# Fitting a nanobody to the helical face of a STAS domain

How do you cover a greasy patch of protein when charged groups sit right beside it? That is the problem posed by this site on a STAS domain-containing protein from Nocardiaceae. Methionine, isoleucine, leucine and threonine share a largely helical surface with arginines and acids, which are costly to strip of water.

The target sequence is: MTVTPHNLDDEGTTRSKAMAESTVAVAATGAIFTSVSAGTDAVLVRVHGDIDMRSAPILRDYICGRVSVGVRLVLDLTNVGFFGIAGLTVFTALDETVESAGTTWCLVEGHAVHRLLEATSVVPSVRRFTTVDSAL

The starting nanobody (VHH) is: QVQLVESGGGLVQPGGRLRLSCAASGFWFSILFLQWYRQSPGTERELVAAILRAADIADYGDSVKGRFTISRDNAKTTVYLEMNSLKPEDTATYYCSAGIRRREYWGRGTQVTVSS

This is the structural model for those sequences.
Amino acid sequence: MTVTPHNLDDEGTTRSKAMAESTVAVAATGAIFTSVSAGTDAVLVRVHGDIDMRSAPILRDYICGRVSVGVRLVLDLTNVGFFGIAGLTVFTALDETVESAGTTWCLVEGHAVHRLLEATSVVPSVRRFTTVDSAL
Amino acid sequence: QVQLVESGGGLVQPGGRLRLSCAASGFWFSILFLQWYRQSPGTERELVAAILRAADIADYGDSVKGRFTISRDNAKTTVYLEMNSLKPEDTATYYCSAGIRRREYWGRGTQVTVSS
Repeated sequence: MTVTPHNLDDEGTTRSKAMAESTVAVAATGAIFTSVSAGTDAVLVRVHGDIDMRSAPILRDYICGRVSVGVRLVLDLTNVGFFGIAGLTVFTALDETVESAGTTWCLVEGHAVHRLLEATSVVPSVRRFTTVDSAL
Repeated sequence: QVQLVESGGGLVQPGGRLRLSCAASGFWFSILFLQWYRQSPGTERELVAAILRAADIADYGDSVKGRFTISRDNAKTTVYLEMNSLKPEDTATYYCSAGIRRREYWGRGTQVTVSS
């Protein structure tokens, strides 16, 4: 976000909070998804909790709904405590969605994601980072 | 290109069993994982089983755990869902899905109806 306050006139309305489009969704297994704008060209989606058979399809739909033309997506999974094979659908669906929108995404992995990828020898098609700051 | 064709659905009585098959044509060895979803009218699509193509690592939704088994046969390029102890709430259209590289492929579905 490049503009902040504003305070200008109308009660902040709004706008000031618009700097970040923060949306929280709670999956049935307790996972929490949020998204915020990062500057004018990226959206950061964060997940807290577990990505398993119940939450993965919900996350897949949520995150693909955050893809927009001209905006790259950073998926932060550093706060994920468990990442099972059901989570792989998030990666393949995002790949397809960003290709259709003409944009890109990248992964900030945490320990659970790292473990699953090592155990399965799956290699995501996108760049992987260990911190959000290095992905932005 | 991968095409997925489900079969094996039908009408069965409660307590019965069915075996669904999903034959894949195309790039089988590029598939990373296969899944079975189900959906009844007016409800959200539910992921019921998932398995890796290259290894026997599988997982199941809580509602089917212990009753359903997913498996695949690499020589026949087919994934299966063995469904036992079927209940009326298992009535749904069942869809096979495969994740490959940068795409997911879906079958057209096969209907399972559990009714007396």

Residues are numbered sequentially along each chain, with no antibody numbering scheme. All structures and outcomes here are computed, and none has been checked by experiment. Each design is compared with the parent sequence, the best one so far.

In the starting model, the binder's CDR2 and nearby framework cover target M53, P57 and I85, while binder D62 forms a salt bridge with target R54. F33 in CDR1 lies against target L88, T89 and T92, and CDR3 reaches toward target D95 and E96.

## CDR2 and CDR3, from methionine to acids

The first design carries D59R in CDR2 and is a far poorer predicted binder. The original aspartate rests against target M53, whereas the arginine variant cannot be placed on the target with confidence. The longer side chain or reversed charge may be responsible, but there are no reliable new contacts to tell us.

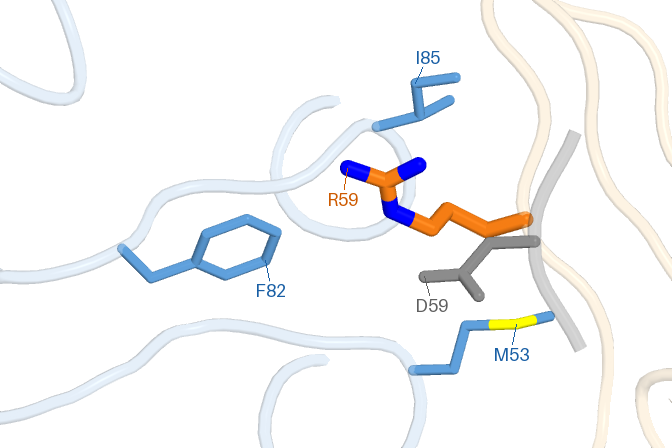
D59R is shown with the old side chain in gray, the new one in orange, and target M53, F82 and I85 in blue. Only one of the repeated predictions is pictured each time, with dashes for its possible hydrogen bonds; the text counts only contacts that most of the models share.

In CDR3, G99K with R102S is predicted to diminish binding sharply. Binder G99 only grazes target T92, and R102 leans on target D95. After the mutations, no dependable binding mode emerges. Lysine may not fit where glycine sat, although its effect cannot be separated from the serine's.

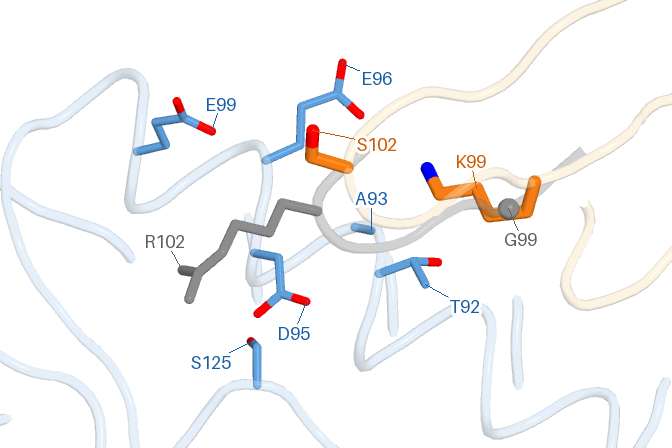
G99K and R102S appear with target T92, D95, E96 and E99.

With I57V, A58L and D59E together, predicted affinity is much lower. In the parent sequence, I57 contacts target I85, A58 brushes the same residue, and D59 meets target M53. Each mutation keeps its chemical class, yet the complex becomes uncertain, which suggests that shape matters along this stretch of CDR2.

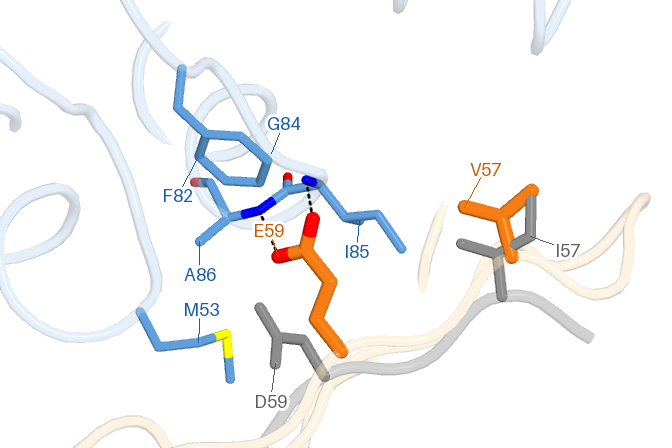
I57V and D59E are drawn near target M53, F82 and I85.

Pairing R102T with E104L gives a better predicted binder. Threonine keeps the contact with target D95. Binder E104 had a salt bridge to target R60, hydrogen bonds to target T89 and T92, and a backbone hydrogen bond with target E96. Leucine gives these up and sits against target T92 and A93.

Their methyl groups plausibly suit leucine, which also avoids the cost of partly burying a charge, though either mutation could supply the gain. Both enter the parent sequence.

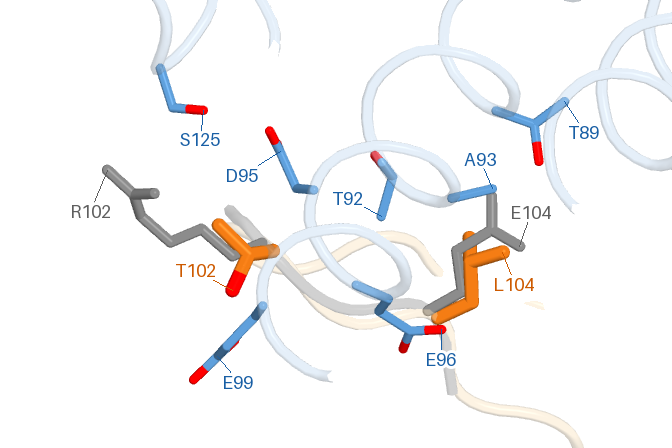
R102T and E104L are shown beside target T89, T92, A93, D95 and E96.

The combination of D59Y, T102N and R103A is predicted to be very harmful. It alters the residues touching target M53 and D95, and removes an arginine that lies along target E96 and pairs with target E99. The variant has no trustworthy placement, so the lost charge pair and the bulky tyrosine are only candidate explanations.

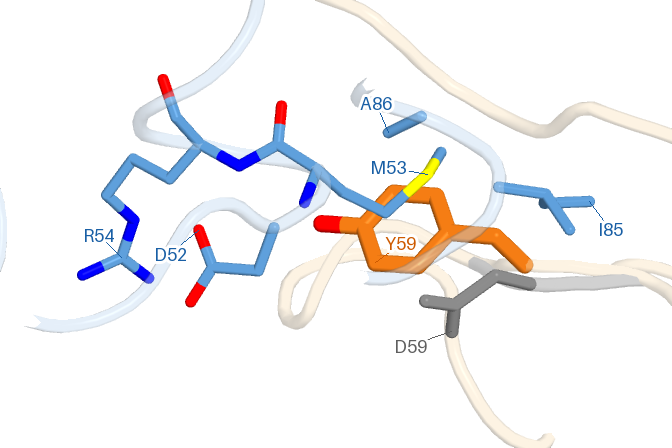
D59Y is laid onto the parent's pose near target M53, R54 and I85.

## CDR1 beside target V122

S30R plus L32I leaves predicted affinity about the same. Binder position 30 has no lasting target contact as either serine or arginine. L32 rests on target V122, while isoleucine only skims target L88 and V122. Elsewhere, binder D59 picks up target I85 and binder R101 reaches target S125, perhaps offsetting the looser fit. Neither mutation is kept.

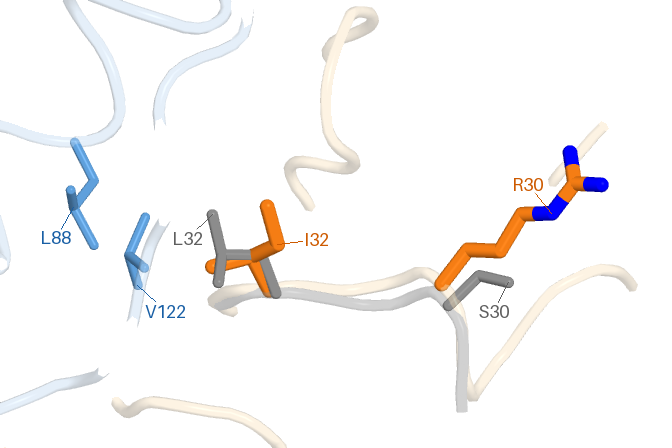
S30R and L32I are pictured with target L88 and V122.

L32V on its own makes a much poorer predicted binder. The leucine's contact with target V122 gives way to a complex too uncertain to read. Valine is a carbon smaller than both leucine and isoleucine, so it may fill this space too poorly, although isoleucine was only tried alongside S30R.

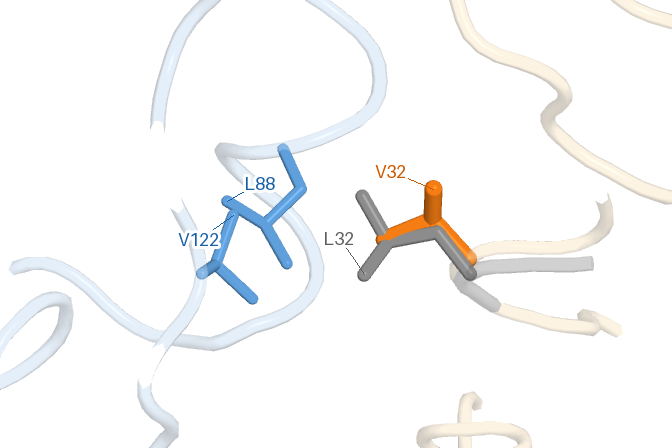
L32V is pictured with target L88 and V122.

## CDR2 and CDR3 along the helix

When L52V, D59H and L104Q are combined, predicted affinity is far lower. The parent sequence sets L52 against target I85 and T120, D59 against target M53, and L104 against target T92 and A93. No convincing arrangement is found for the variant. Shortening one leucine and making the other polar could weaken nonpolar packing, and the histidine may contribute too.

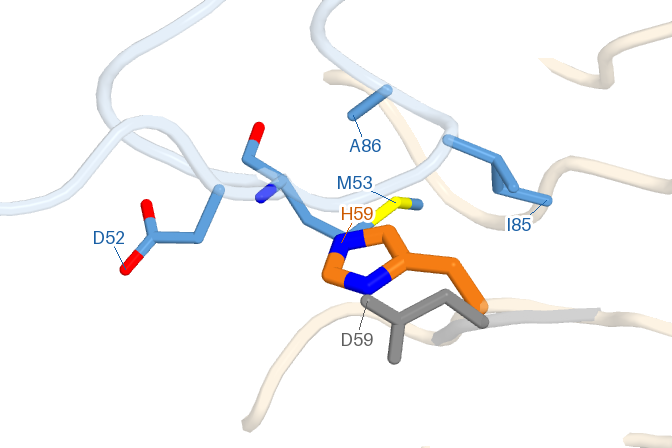
D59H is overlaid on the parent's pose beside target D52, M53, I85 and A86.

The single mutation T102D is predicted to diminish binding greatly. Threonine touches target D95, and with aspartate the nanobody's position becomes unreliable. Repulsion is a reasonable inference, since a negative charge now lies beside an acidic surface that accommodates both neutral threonine and positive arginine.

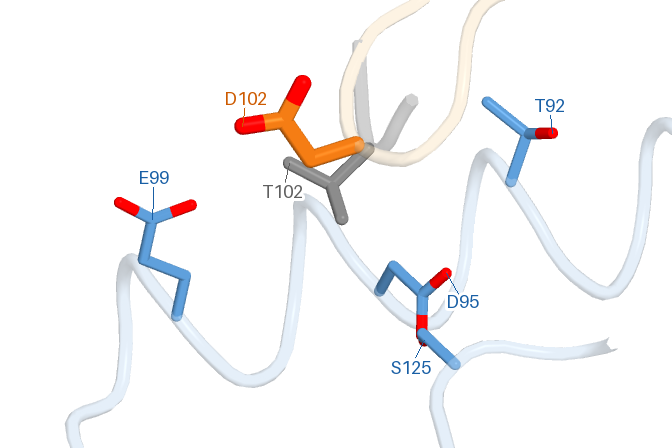
T102D is shown among target T92, D95, E99 and S125.

## CDR1 and CDR2 around target I85

Together, F33I, I57L and A58F are predicted to boost binding. Where the phenylalanine at 33 spanned target L88, T89 and T92, isoleucine contacts target I85 and T89. L57 trades a firm contact with target I85 for glancing ones with target I85, A119 and T120. F58, like the alanine before it, hardly reaches target I85.

CDR3 adjusts as well. Binder I100 gains a backbone hydrogen bond to target T92, R101 meets target S125, and L104 exchanges target A93 for target R60, while R103 loses its salt bridge to target E99. The nanobody seems to settle differently, and all three mutations are carried forward.

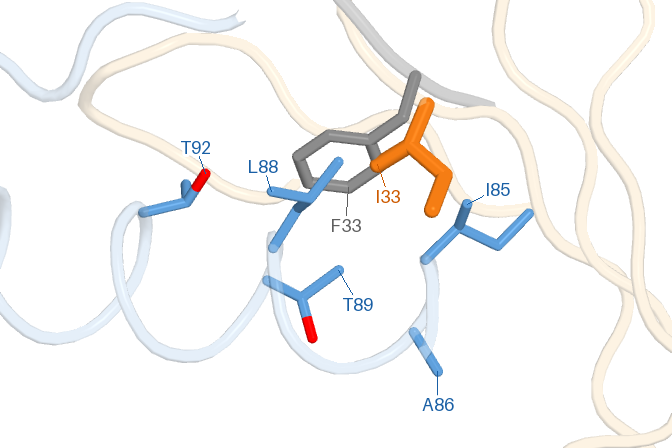
F33I is drawn against target I85, L88, T89 and T92.

The reversion I33F makes predicted affinity much lower. The ring returns to target L88, T89 and T92. Binder L57 closes on target I85 and L104 regains target A93, but L104 loses target R60 and T89, and binder L32 loses target L88.

This design isolates position 33: with L57 and F58 present, isoleucine is favored, perhaps because the smaller side chain lets neighboring loops seat better. I33 stays.

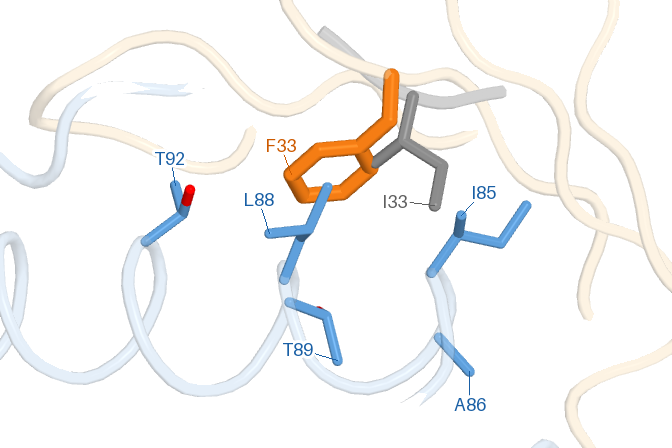
I33F is drawn against target I85, L88, T89 and T92.

In CDR2, L52R is predicted to be strongly harmful. Leucine bridges target I85 and T120, whereas arginine leaves the binding geometry unresolved. This largely nonpolar spot probably offers little to compensate for burying a charge.

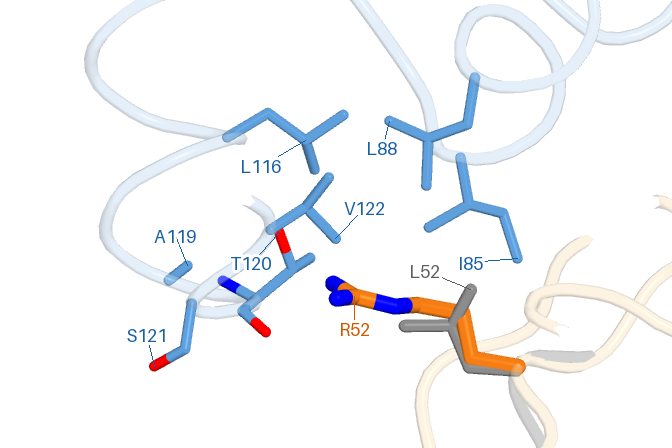
L52R is superimposed on the parent's pose near target I85, L88, A119 and T120.

## CDR3 over target T92

With I100G, predicted affinity is higher. The hydrogen bond to target T92 survives because it uses the binder's backbone. Nearby, R101 gains a hydrogen bond to the backbone of target V123, R103 recovers its salt bridge with target E99, and L104 regains target A93. In CDR1, L32 lets go of target L88, and I33 of target T89.

Glycine allows backbone angles that isoleucine resists, which may help the loop present its other residues. It joins the parent sequence.

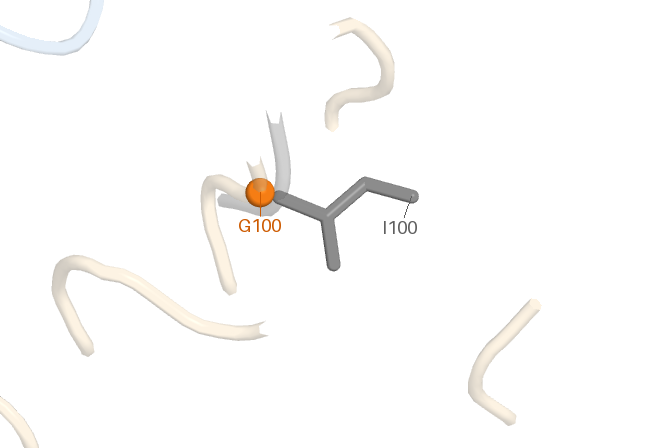
I100G is shown with no target residue close enough to draw.

At the same position, G100R yields a far poorer predicted binder. The backbone hydrogen bond to target T92 persists and binder I33 regains target T89, but binder R103 loses its salt bridge with target E99. That bridge was also missing just before I100G, so a large side chain here may disturb the loop indirectly.

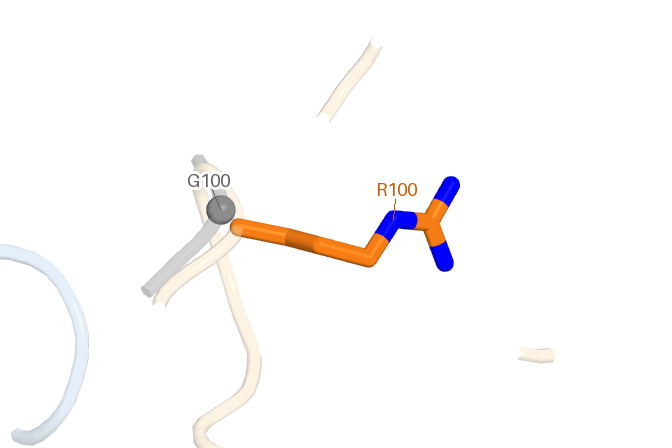
G100R is shown with no target residue near enough to include.

A design with G100T, T102R and L104Q is predicted to diminish binding substantially. T100 only brushes target T92, without the backbone hydrogen bond. R102 swaps contact with target D95 for a salt bridge to target E99. Q104 replaces leucine's packing against target T89, T92 and A93 with a hydrogen bond to target T92 and a backbone hydrogen bond with target E96.

Binder I33 and Q35 also gain target T89, and D59 gains target I85, while Y37 loses target P57. The new polar bonds apparently do not repay what is lost, though no single mutation can be blamed.

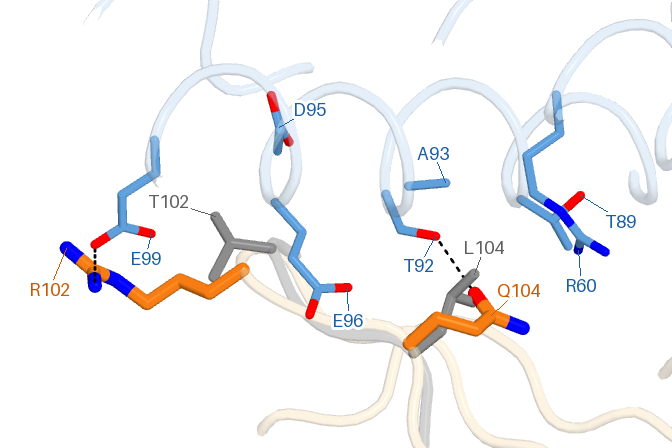
T102R and L104Q appear with target T89, T92, A93, D95, E96 and E99.

## The nonpolar patch and the acidic edge

Combining L52N with R103K is predicted to be highly harmful. In the parent sequence, L52 touches target I85 and T120, and R103 forms salt bridges with target E96 and E99. The variant gives no credible complex. Asparagine is probably too polar to replace leucine, and lysine keeps the charge but lacks arginine's broad hydrogen-bonding group. Either could matter.

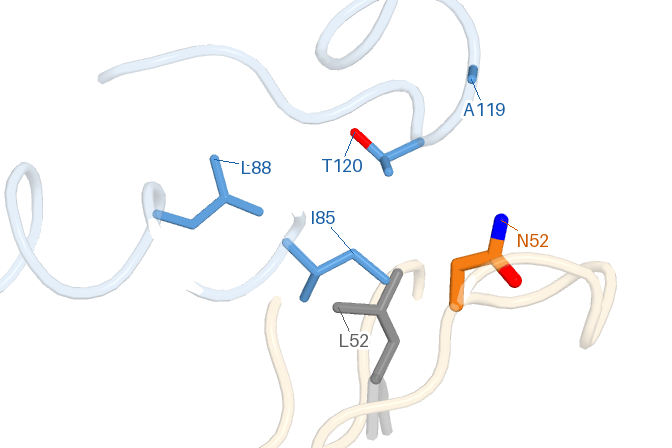
L52N is shown near target I85, L88, A119 and T120.

## The whole interface

The best design carries F33I, I57L, A58F, I100G, R102T and E104L. It is a far better predicted binder than the starting nanobody, and its interface is modelled with confidence.

Its sequence is: QVQLVESGGGLVQPGGRLRLSCAASGFWFSILILQWYRQSPGTERELVAAILRAADLFDYGDSVKGRFTISRDNAKTTVYLEMNSLKPEDTATYYCSAGGRTRLYWGRGTQVTVSS

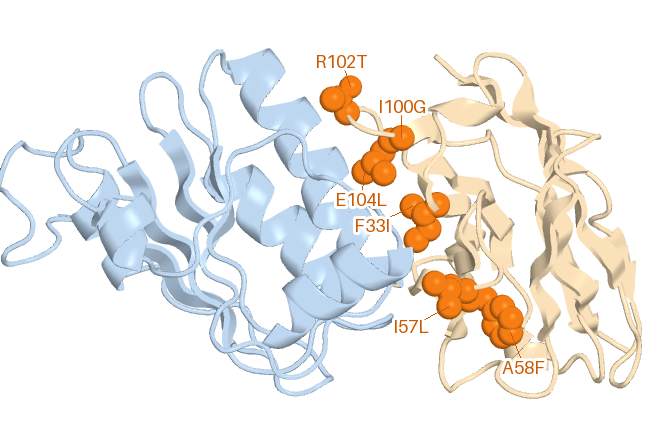
The final complex has the target in pale blue and the binder in pale orange, with side chains that differ from the start as orange spheres.

## What this target wants from a binder

The predictions favor aliphatic side chains over target M53, P57 and I85, supplied by binder I33, L47, A50 and L52. Isoleucine is preferred to phenylalanine at 33, at least alongside L57 and F58, whose own contributions are unresolved. Binder D59 rests on target M53. In the framework, Y37 touches target P57 and hydrogen bonds to target R60, and D62 pairs with target R54, though neither was varied.

In CDR3, they favor glycine at 100, with its backbone bonded to target T92, and leucine at 104 over target T89, T92 and A93. Polar residues lie between them: R101 bonds to the backbone of target V123, neutral T102 sits against target D95, and R103 pairs with target E96 and E99.

The clearest things to avoid in the binder, judging by predictions for single mutations, are arginine at 52, 59 or 100, aspartate at 102, valine at 32 and a return to phenylalanine at 33. Other replacements at 52, 59 and 103, and glutamine at 104, also look unfavorable, but that evidence comes only from combined mutations.